# Fitting a nanobody to a bacterial TfoX/Sxy family protein

Acidic side chains are comfortable in water, whereas aromatic and aliphatic ones favor burial. This site on a bacterial TfoX/Sxy family protein mixes both kinds across helices, loops and short strands, so a binder must cover nonpolar surface without stranding charges. All structures and binding effects described here are computed rather than measured.

Target sequence: MAVSNTEKEYAMYVVDLMQSIGPVYSKKMFGGYGIFLDGLMFGLIANSVLYLKADKATETDFTERGLEAFSYQKQGKIFKLGYFQAPEETLDNIGEMRDWANKAYSVAIRAANPKKKK

Starting nanobody: QVQLQESGGGLVQAGGSLRLSCAASGRTDSLIALGWFRQAPGKEREFVTAISWRTSSTNYADSVKGRFTISRDNAKNTAYLQMNSLKPEDTAVYYCAGLKRVSRGGGRAEFYWGQGTQVTVSS

Computed backbone of the complex, before any changes:
Amino acid sequence: MAVSNTEKEYAMYVVDLMQSIGPVYSKKMFGGYGIFLDGLMFGLIANSVLYLKADKATETDFTERGLEAFSYQKQGKIFKLGYFQAPEETLDNIGEMRDWANKAYSVAIRAANPKKKK
Amino acid sequence: QVQLQESGGGLVQAGGSLRLSCAASGRTDSLIALGWFRQAPGKEREFVTAISWRTSSTNYADSVKGRFTISRDNAKNTAYLQMNSLKPEDTAVYYCAGLKRVSRGGGRAEFYWGQGTQVTVSS
Repeated sequence: MAVSNTEKEYAMYVVDLMQSIGPVYSKKMFGGYGIFLDGLMFGLIANSVLYLKADKATETDFTERGLEAFSYQKQGKIFKLGYFQAPEETLDNIGEMRDWANKAYSVAIRAANPKKKK
Repeated sequence: QVQLQESGGGLVQAGGSLRLSCAASGRTDSLIALGWFRQAPGKEREFVTAISWRTSSTNYADSVKGRFTISRDNAKNTAYLQMNSLKPEDTAVYYCAGLKRVSRGGGRAEFYWGQGTQVTVSS
């Protein structure tokens, strides 16, 4: 038996920790997994790191903790998607995961329905 | 490296009980959580349960809530899975899984796996 680190099982684990916010699911996507609720992506997993969606209203919650933005390089350019590293405590504390996942999902809701966030 | 030593599987009649154990050794300083996945023949591996190594907070898949209980012994770096009211659909290879922090800050973590333990529930 080989010891392995697979992102599929990581995504399953993360989704189970997020059950309290609703029927969260994951989908295999380019380079990793997207994390969805009600058809809205609010999380992603890449290189064994969970990232959560942020906007101007929430990003300082991440940056003040030293959590870095997700970025990737394509054709020599760096692209950022508005996702930040999740705090480590979300990985083993259901209450922390609930709070941070709800924050990210609220960002996804605002992005999908901009008139409602007013 | 984290090493995971499993024990406790076997054959049991429906309605019966089994207890699995998973002892973690090696570089366990950064262990975040310990738990189990399972894989039935012809199916994908699925999450069963995990317990936080820092807080002892637990999480269960819906299919096992109320029947399975995970616990830990801090002094022995060991997790235990008590499986009660077993059903034939619980038949699977159960893999102990350890989630270990790979880098400080920012959520990078990796799963480490035990060898797997067969659990067979006959009707």

Numbering runs sequentially along each chain, without an antibody numbering scheme. Edits always refer to the binder, and each candidate is built from and compared with the template, the best design so far.

## Candidate 1: S52N

Introducing S52N into CDR2 sharply lowers predicted affinity. Binder S52 hydrogen-bonds to the side chain and backbone of target D92, but the asparagine variant cannot be placed reliably. A longer amide probably fits poorly where the short hydroxyl sits. The template stays.

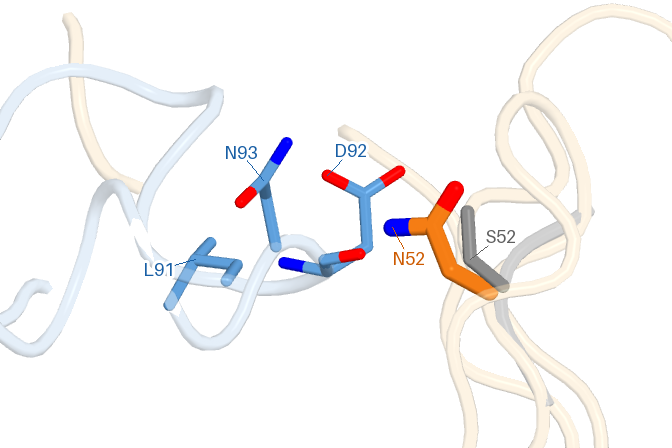
S52N, laid onto the earlier pose near target L91, D92 and N93, with the old side chain gray, the new one orange and target residues blue. Each close-up shows one of several predicted models, with close polar atoms joined by dashes; the text follows the consensus of the predictions, so the two can differ.

## Candidate 2: A33V

Predicted binding under A33V, in CDR1, is greatly improved. Alanine only grazes target Y13, whereas valine rests against Y13 and D92, and binder L99 gains contact with target L91. The branched side chain plausibly fills spare room beside the aromatic ring. This becomes the template.

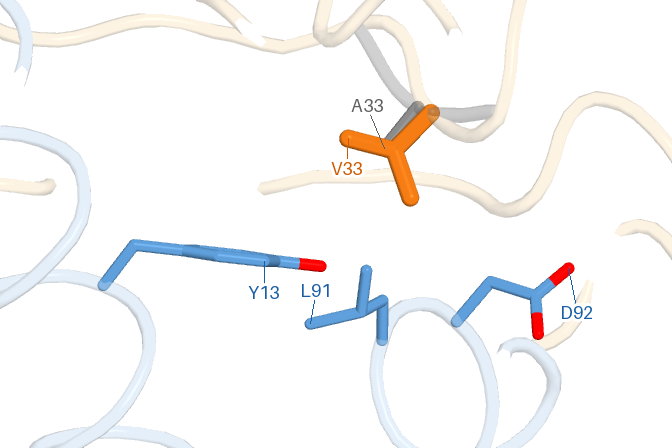
A33V near target Y13, L91 and D92.

## Candidate 3: G106V

With G106V installed in CDR3, the nanobody is predicted to be an inferior binder. Valine trades glycine's backbone hydrogen bond to target Q85 for packing. Its neighbors gain backbone bonds to target E88 and Y10, but binder I32 loses target E88 and D92. The exchange apparently does not pay in this template, which is retained.

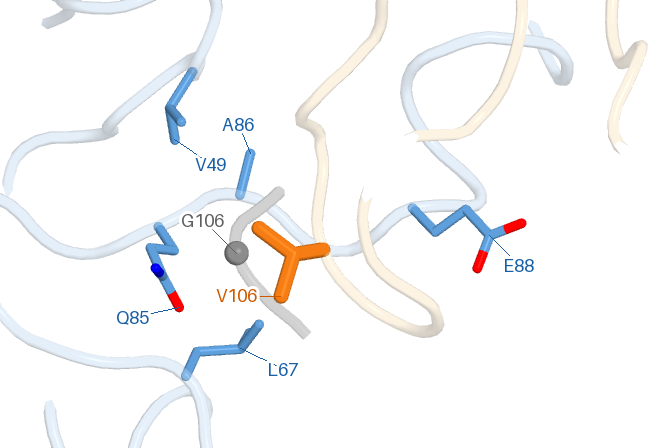
G106V near target Q85, A86 and E88, with the old binder laid onto the new pose.

## Candidate 4: R54Y and G107F

Introducing R54Y and G107F lowers predicted affinity. In CDR2, neutral tyrosine forfeits the salt bridge to target D92. In CDR3, phenylalanine reaches target L67 and Q85, while binder G106 loses its bond to Q85. Either edit could be responsible, and neither is kept.

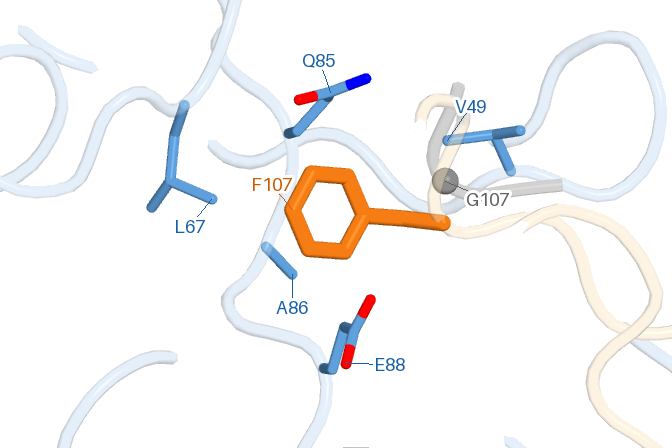
G107F near target V49, L67 and Q85.

## Candidate 5: G106V and G107A

Modelled binding under G106V with G107A is greatly improved. Glycine at 107 made only glancing contacts. Alanine nestles against target A86 and L91, and its backbone hydrogen-bonds to target Y10 and the backbones of L50 and A86. Binder V106 again meets target Q85, and binder G105 bonds to target E88.

Since G106V alone was unfavorable, G107A makes the difference, at least alongside valine. Its methyl group may both fill a small recess and steady the loop. The pair enters the template.

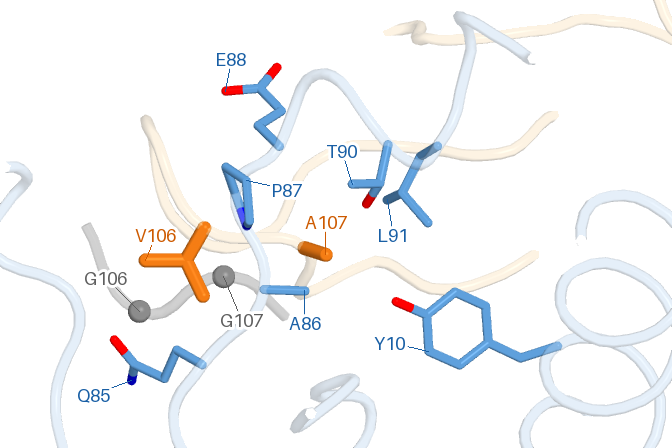
G107A and G106V near target Y10, Q85, A86 and L91, with the old binder laid onto the new pose.

## Candidate 6: V33G

With V33G installed, the model predicts an inferior binder. Glycine gives up valine's contacts with target Y13 and D92, and binder S52 and R54 lose bonds to target D92 and E88, respectively. The side chain at 33 may therefore support neighboring interactions too. Valine stays.

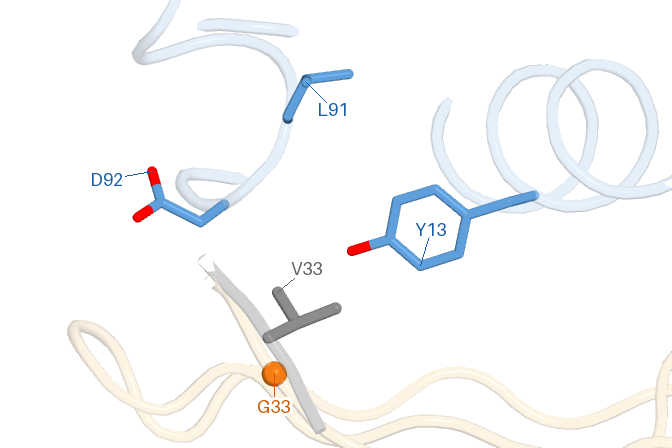
V33G near target Y13, L91 and D92.

## Candidate 7: I32L, T58V, V106Y and F111Y

Introducing I32L, T58V, V106Y and F111Y lowers computed affinity. Binder L32 exchanges target D92 for Y13, Y106 adds target V49, and position 58 remains uninvolved. In CDR3, Y111 loses phenylalanine's contacts with target Y10 and Y13. The pose shifts, breaking the salt bridge from framework E44 to target K8. The added tyrosine bulk may be responsible, but no edit is isolated. The template stands.

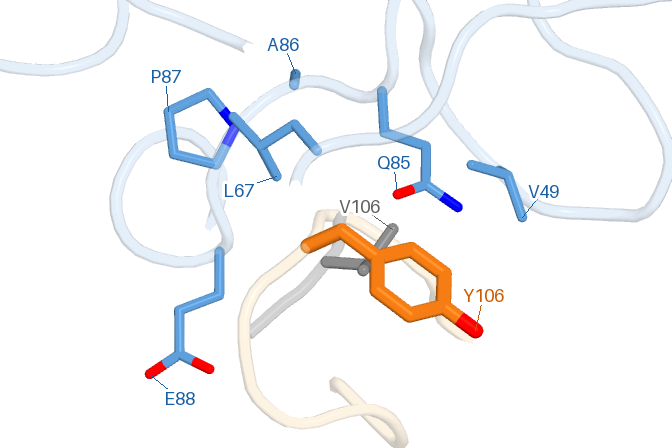
V106Y near target V49, L67 and Q85.

## Candidate 8: S103G and G105R

Predicted binding under the CDR3 edits S103G and G105R is severely impaired. Position 103 loses its light touch on target E88. Arginine keeps the backbone-to-backbone bond with E88, but loses glycine's additional bond and forms no salt bridge. Binder E110 also releases target S48. Altered loop geometry is a possible cause, and both edits are dropped.

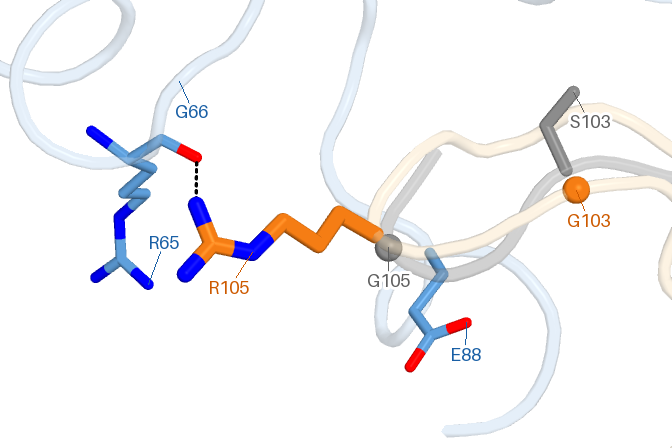
G105R and S103G near target R65, G66 and E88.

## Candidate 9: I32R, S52K, R54N and A107N

With I32R, S52K, R54N and A107N installed, an inferior binder is predicted. Binder R32 gains salt bridges to target E88 and D92 as position 54 loses them, and K52 lacks serine's hydrogen bond to D92. Binder N107 keeps the backbone bonds and adds bonds to target T90, while F111 loses target Y13. New polar contacts apparently fail to offset these losses, so the template remains.

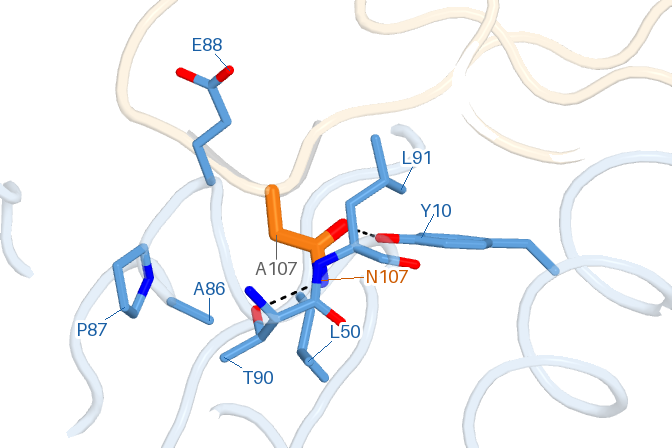
A107N near target Y10, L50, A86 and T90.

## Candidate 10: I32L, W53L, S56G and V102L

Introducing I32L, W53L, S56G and V102L raises predicted affinity. Binder L32 keeps target L91 but leaves D92, L102 brushes target S48, and positions 53 and 56 make no lasting contact. Nearby, binder A50 reaches target Y13 and T55 bonds to the target's D92 backbone. CDR2 may settle more favorably, although no single edit can be credited. All four join the template.

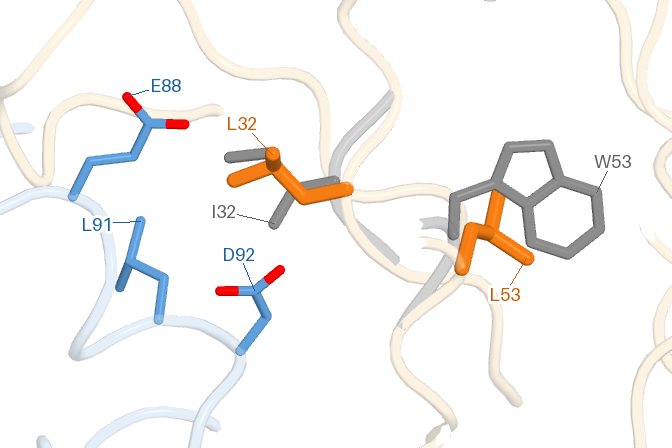
I32L and W53L near target E88, L91 and D92.

## Candidate 11: S30D, V33A, R104P and R108K

Predicted binding under S30D, V33A, R104P and R108K is essentially preserved. Position 30 stays uninvolved, 104 still grazes target E88, and lysine at 108 lies against target S48 and V49 as arginine did. Alanine at 33 again barely reaches target Y13. Given candidate 2, a penalty would be expected, and the contacts do not explain its absence. The template is unchanged.

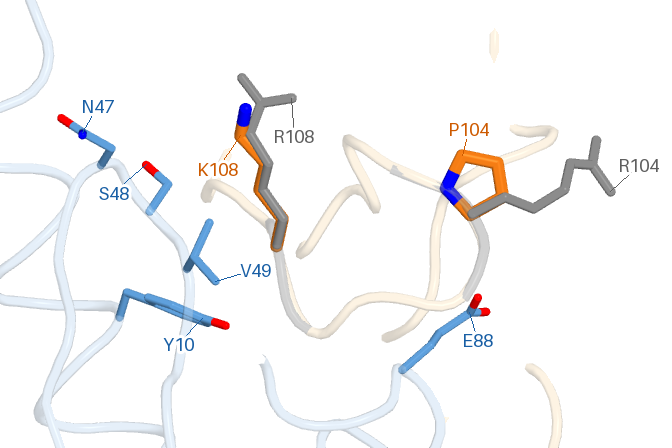
R108K and R104P near target S48, V49 and E88.

## Candidate 12: G105K

With G105K installed, the model predicts a roughly equivalent binder. Lysine retains the backbone-to-backbone bond with target E88 and reaches target G66. A long cation is thus tolerated here, suggesting that candidate 8 suffered from S103G, arginine specifically, or their combination. The template keeps glycine.

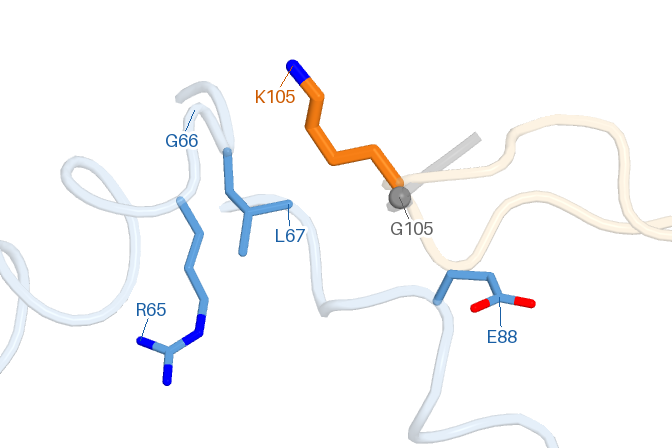
G105K near target R65, G66 and E88.

## Candidate 13: L32F and T58S

Introducing L32F and T58S keeps predicted affinity about level. Phenylalanine covers target L91 and adds D92, while position 58 still skims target I94. Binder L99 loses target Y10 and L91. Position 32 seems to accept a larger hydrophobe without profiting, and neither edit is adopted.

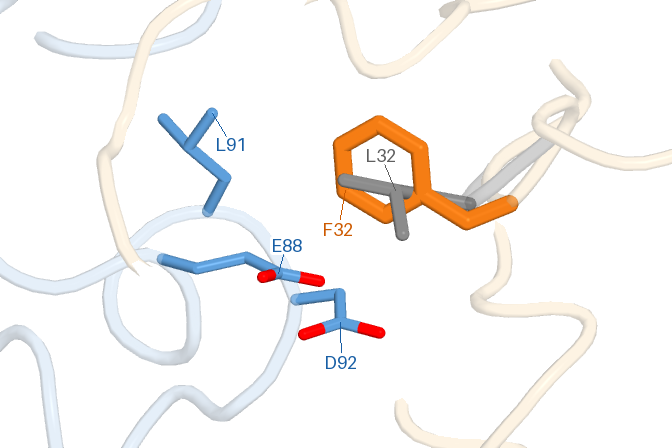
L32F near target E88, L91 and D92.

## Candidate 14: S57M, S103H, A107N and A109L

Modelled binding under S57M, S103H, A107N and A109L is severely impaired, and no dependable arrangement emerges. Both serines made only marginal contacts, whereas the alanines bonded to the target backbone, A107 at L50 and A86, and A109 at S48. Crowding is plausible, but N107 was accommodated in candidate 9, so it is unlikely to be the sole cause. The template stands.

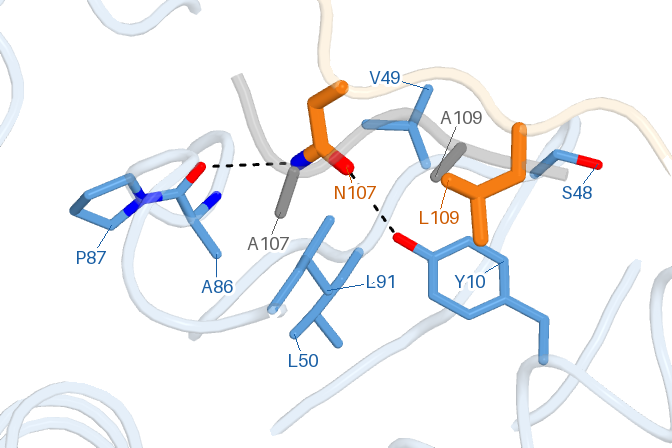
A107N and A109L near target Y10, S48, L50 and A86.

## Candidate 15: S57G

With S57G installed in CDR2, a roughly equivalent binder is expected. Serine only skirts target D92, N93 and I94, and losing these faint contacts seems to cost little. The template keeps serine.

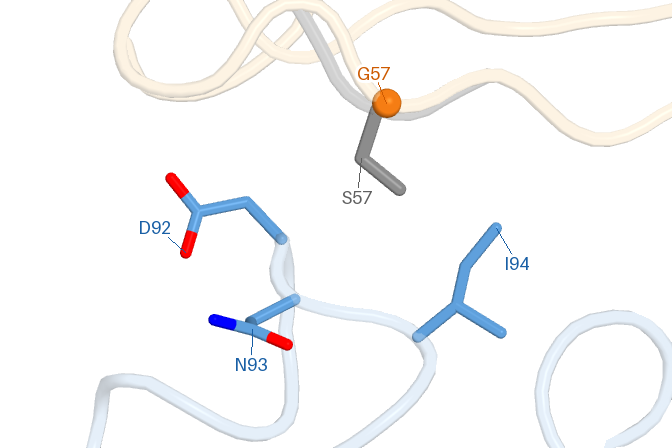
S57G near target D92, N93 and I94.

## Candidate 16: S103T and A107F

Introducing S103T and A107F sharply lowers predicted affinity. Threonine makes no lasting contact. Phenylalanine lies against target E88, abandoning alanine's backbone bonds and its fit against target A86 and L91. The ring is probably too large for the recess, consistent with candidate 4, though neither candidate isolates it. Both edits are discarded.

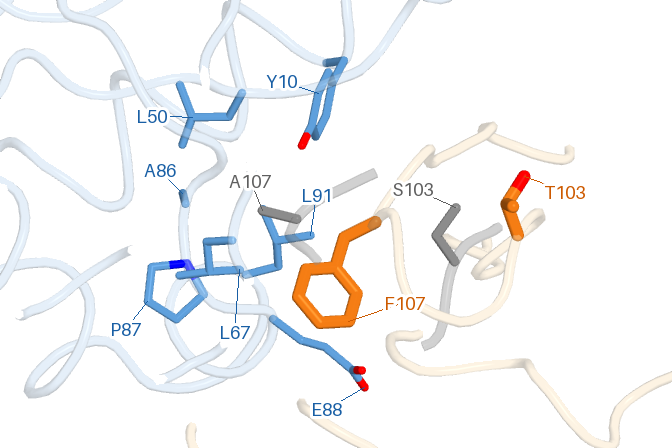
A107F and S103T near target Y10, A86, E88 and L91.

## Candidate 17: V33P

Predicted binding under V33P is about preserved. Proline, also compact and nonpolar, maintains contact with target Y13. Binder L32 gains target D92, while A50 loses target Y13. Valine remains in the template.

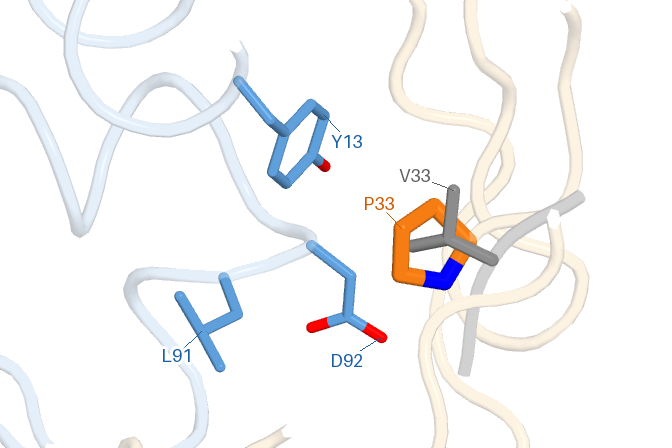
V33P near target Y13, L91 and D92.

## The resulting design

Candidate 10 is the best overall, with a confidently modelled interface and far better predicted binding than the start. It carries I32L, A33V, W53L, S56G, V102L, G106V and G107A.

Final sequence: QVQLQESGGGLVQAGGSLRLSCAASGRTDSLLVLGWFRQAPGKEREFVTAISLRTGSTNYADSVKGRFTISRDNAKNTAYLQMNSLKPEDTAVYYCAGLKRLSRGVARAEFYWGQGTQVTVSS

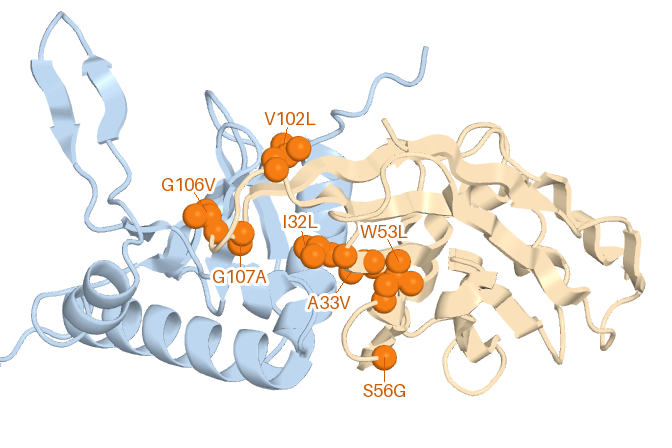
The final complex, with the target pale blue, the binder pale orange and side chains that differ from the start as orange spheres.

## What the target wants from a binder

The predictions favor nonpolar cover for target Y10, Y13 and L91, supplied by binder L32, V33, L99 and F111. Position 33 suits a compact side chain such as valine or proline. In CDR3, they favor alanine at 107 alongside V106, with the backbone at 105, 107 and 109 bonding to target E88, L50, A86 and S48.

For target E88 and D92, the favored designs retain a small hydroxyl at binder 52 and arginines at 54 and 101. Framework F37, R45, F47 and W113 cover the target helix bearing E9 and Y13, while binder E44 pairs with target K8.

The predictions disfavor asparagine at 52, glycine at 33, and valine at 106 while 107 remains glycine. Phenylalanine at 107, loss of R54 and replacement of S103 also merit caution, although each appears only alongside other edits.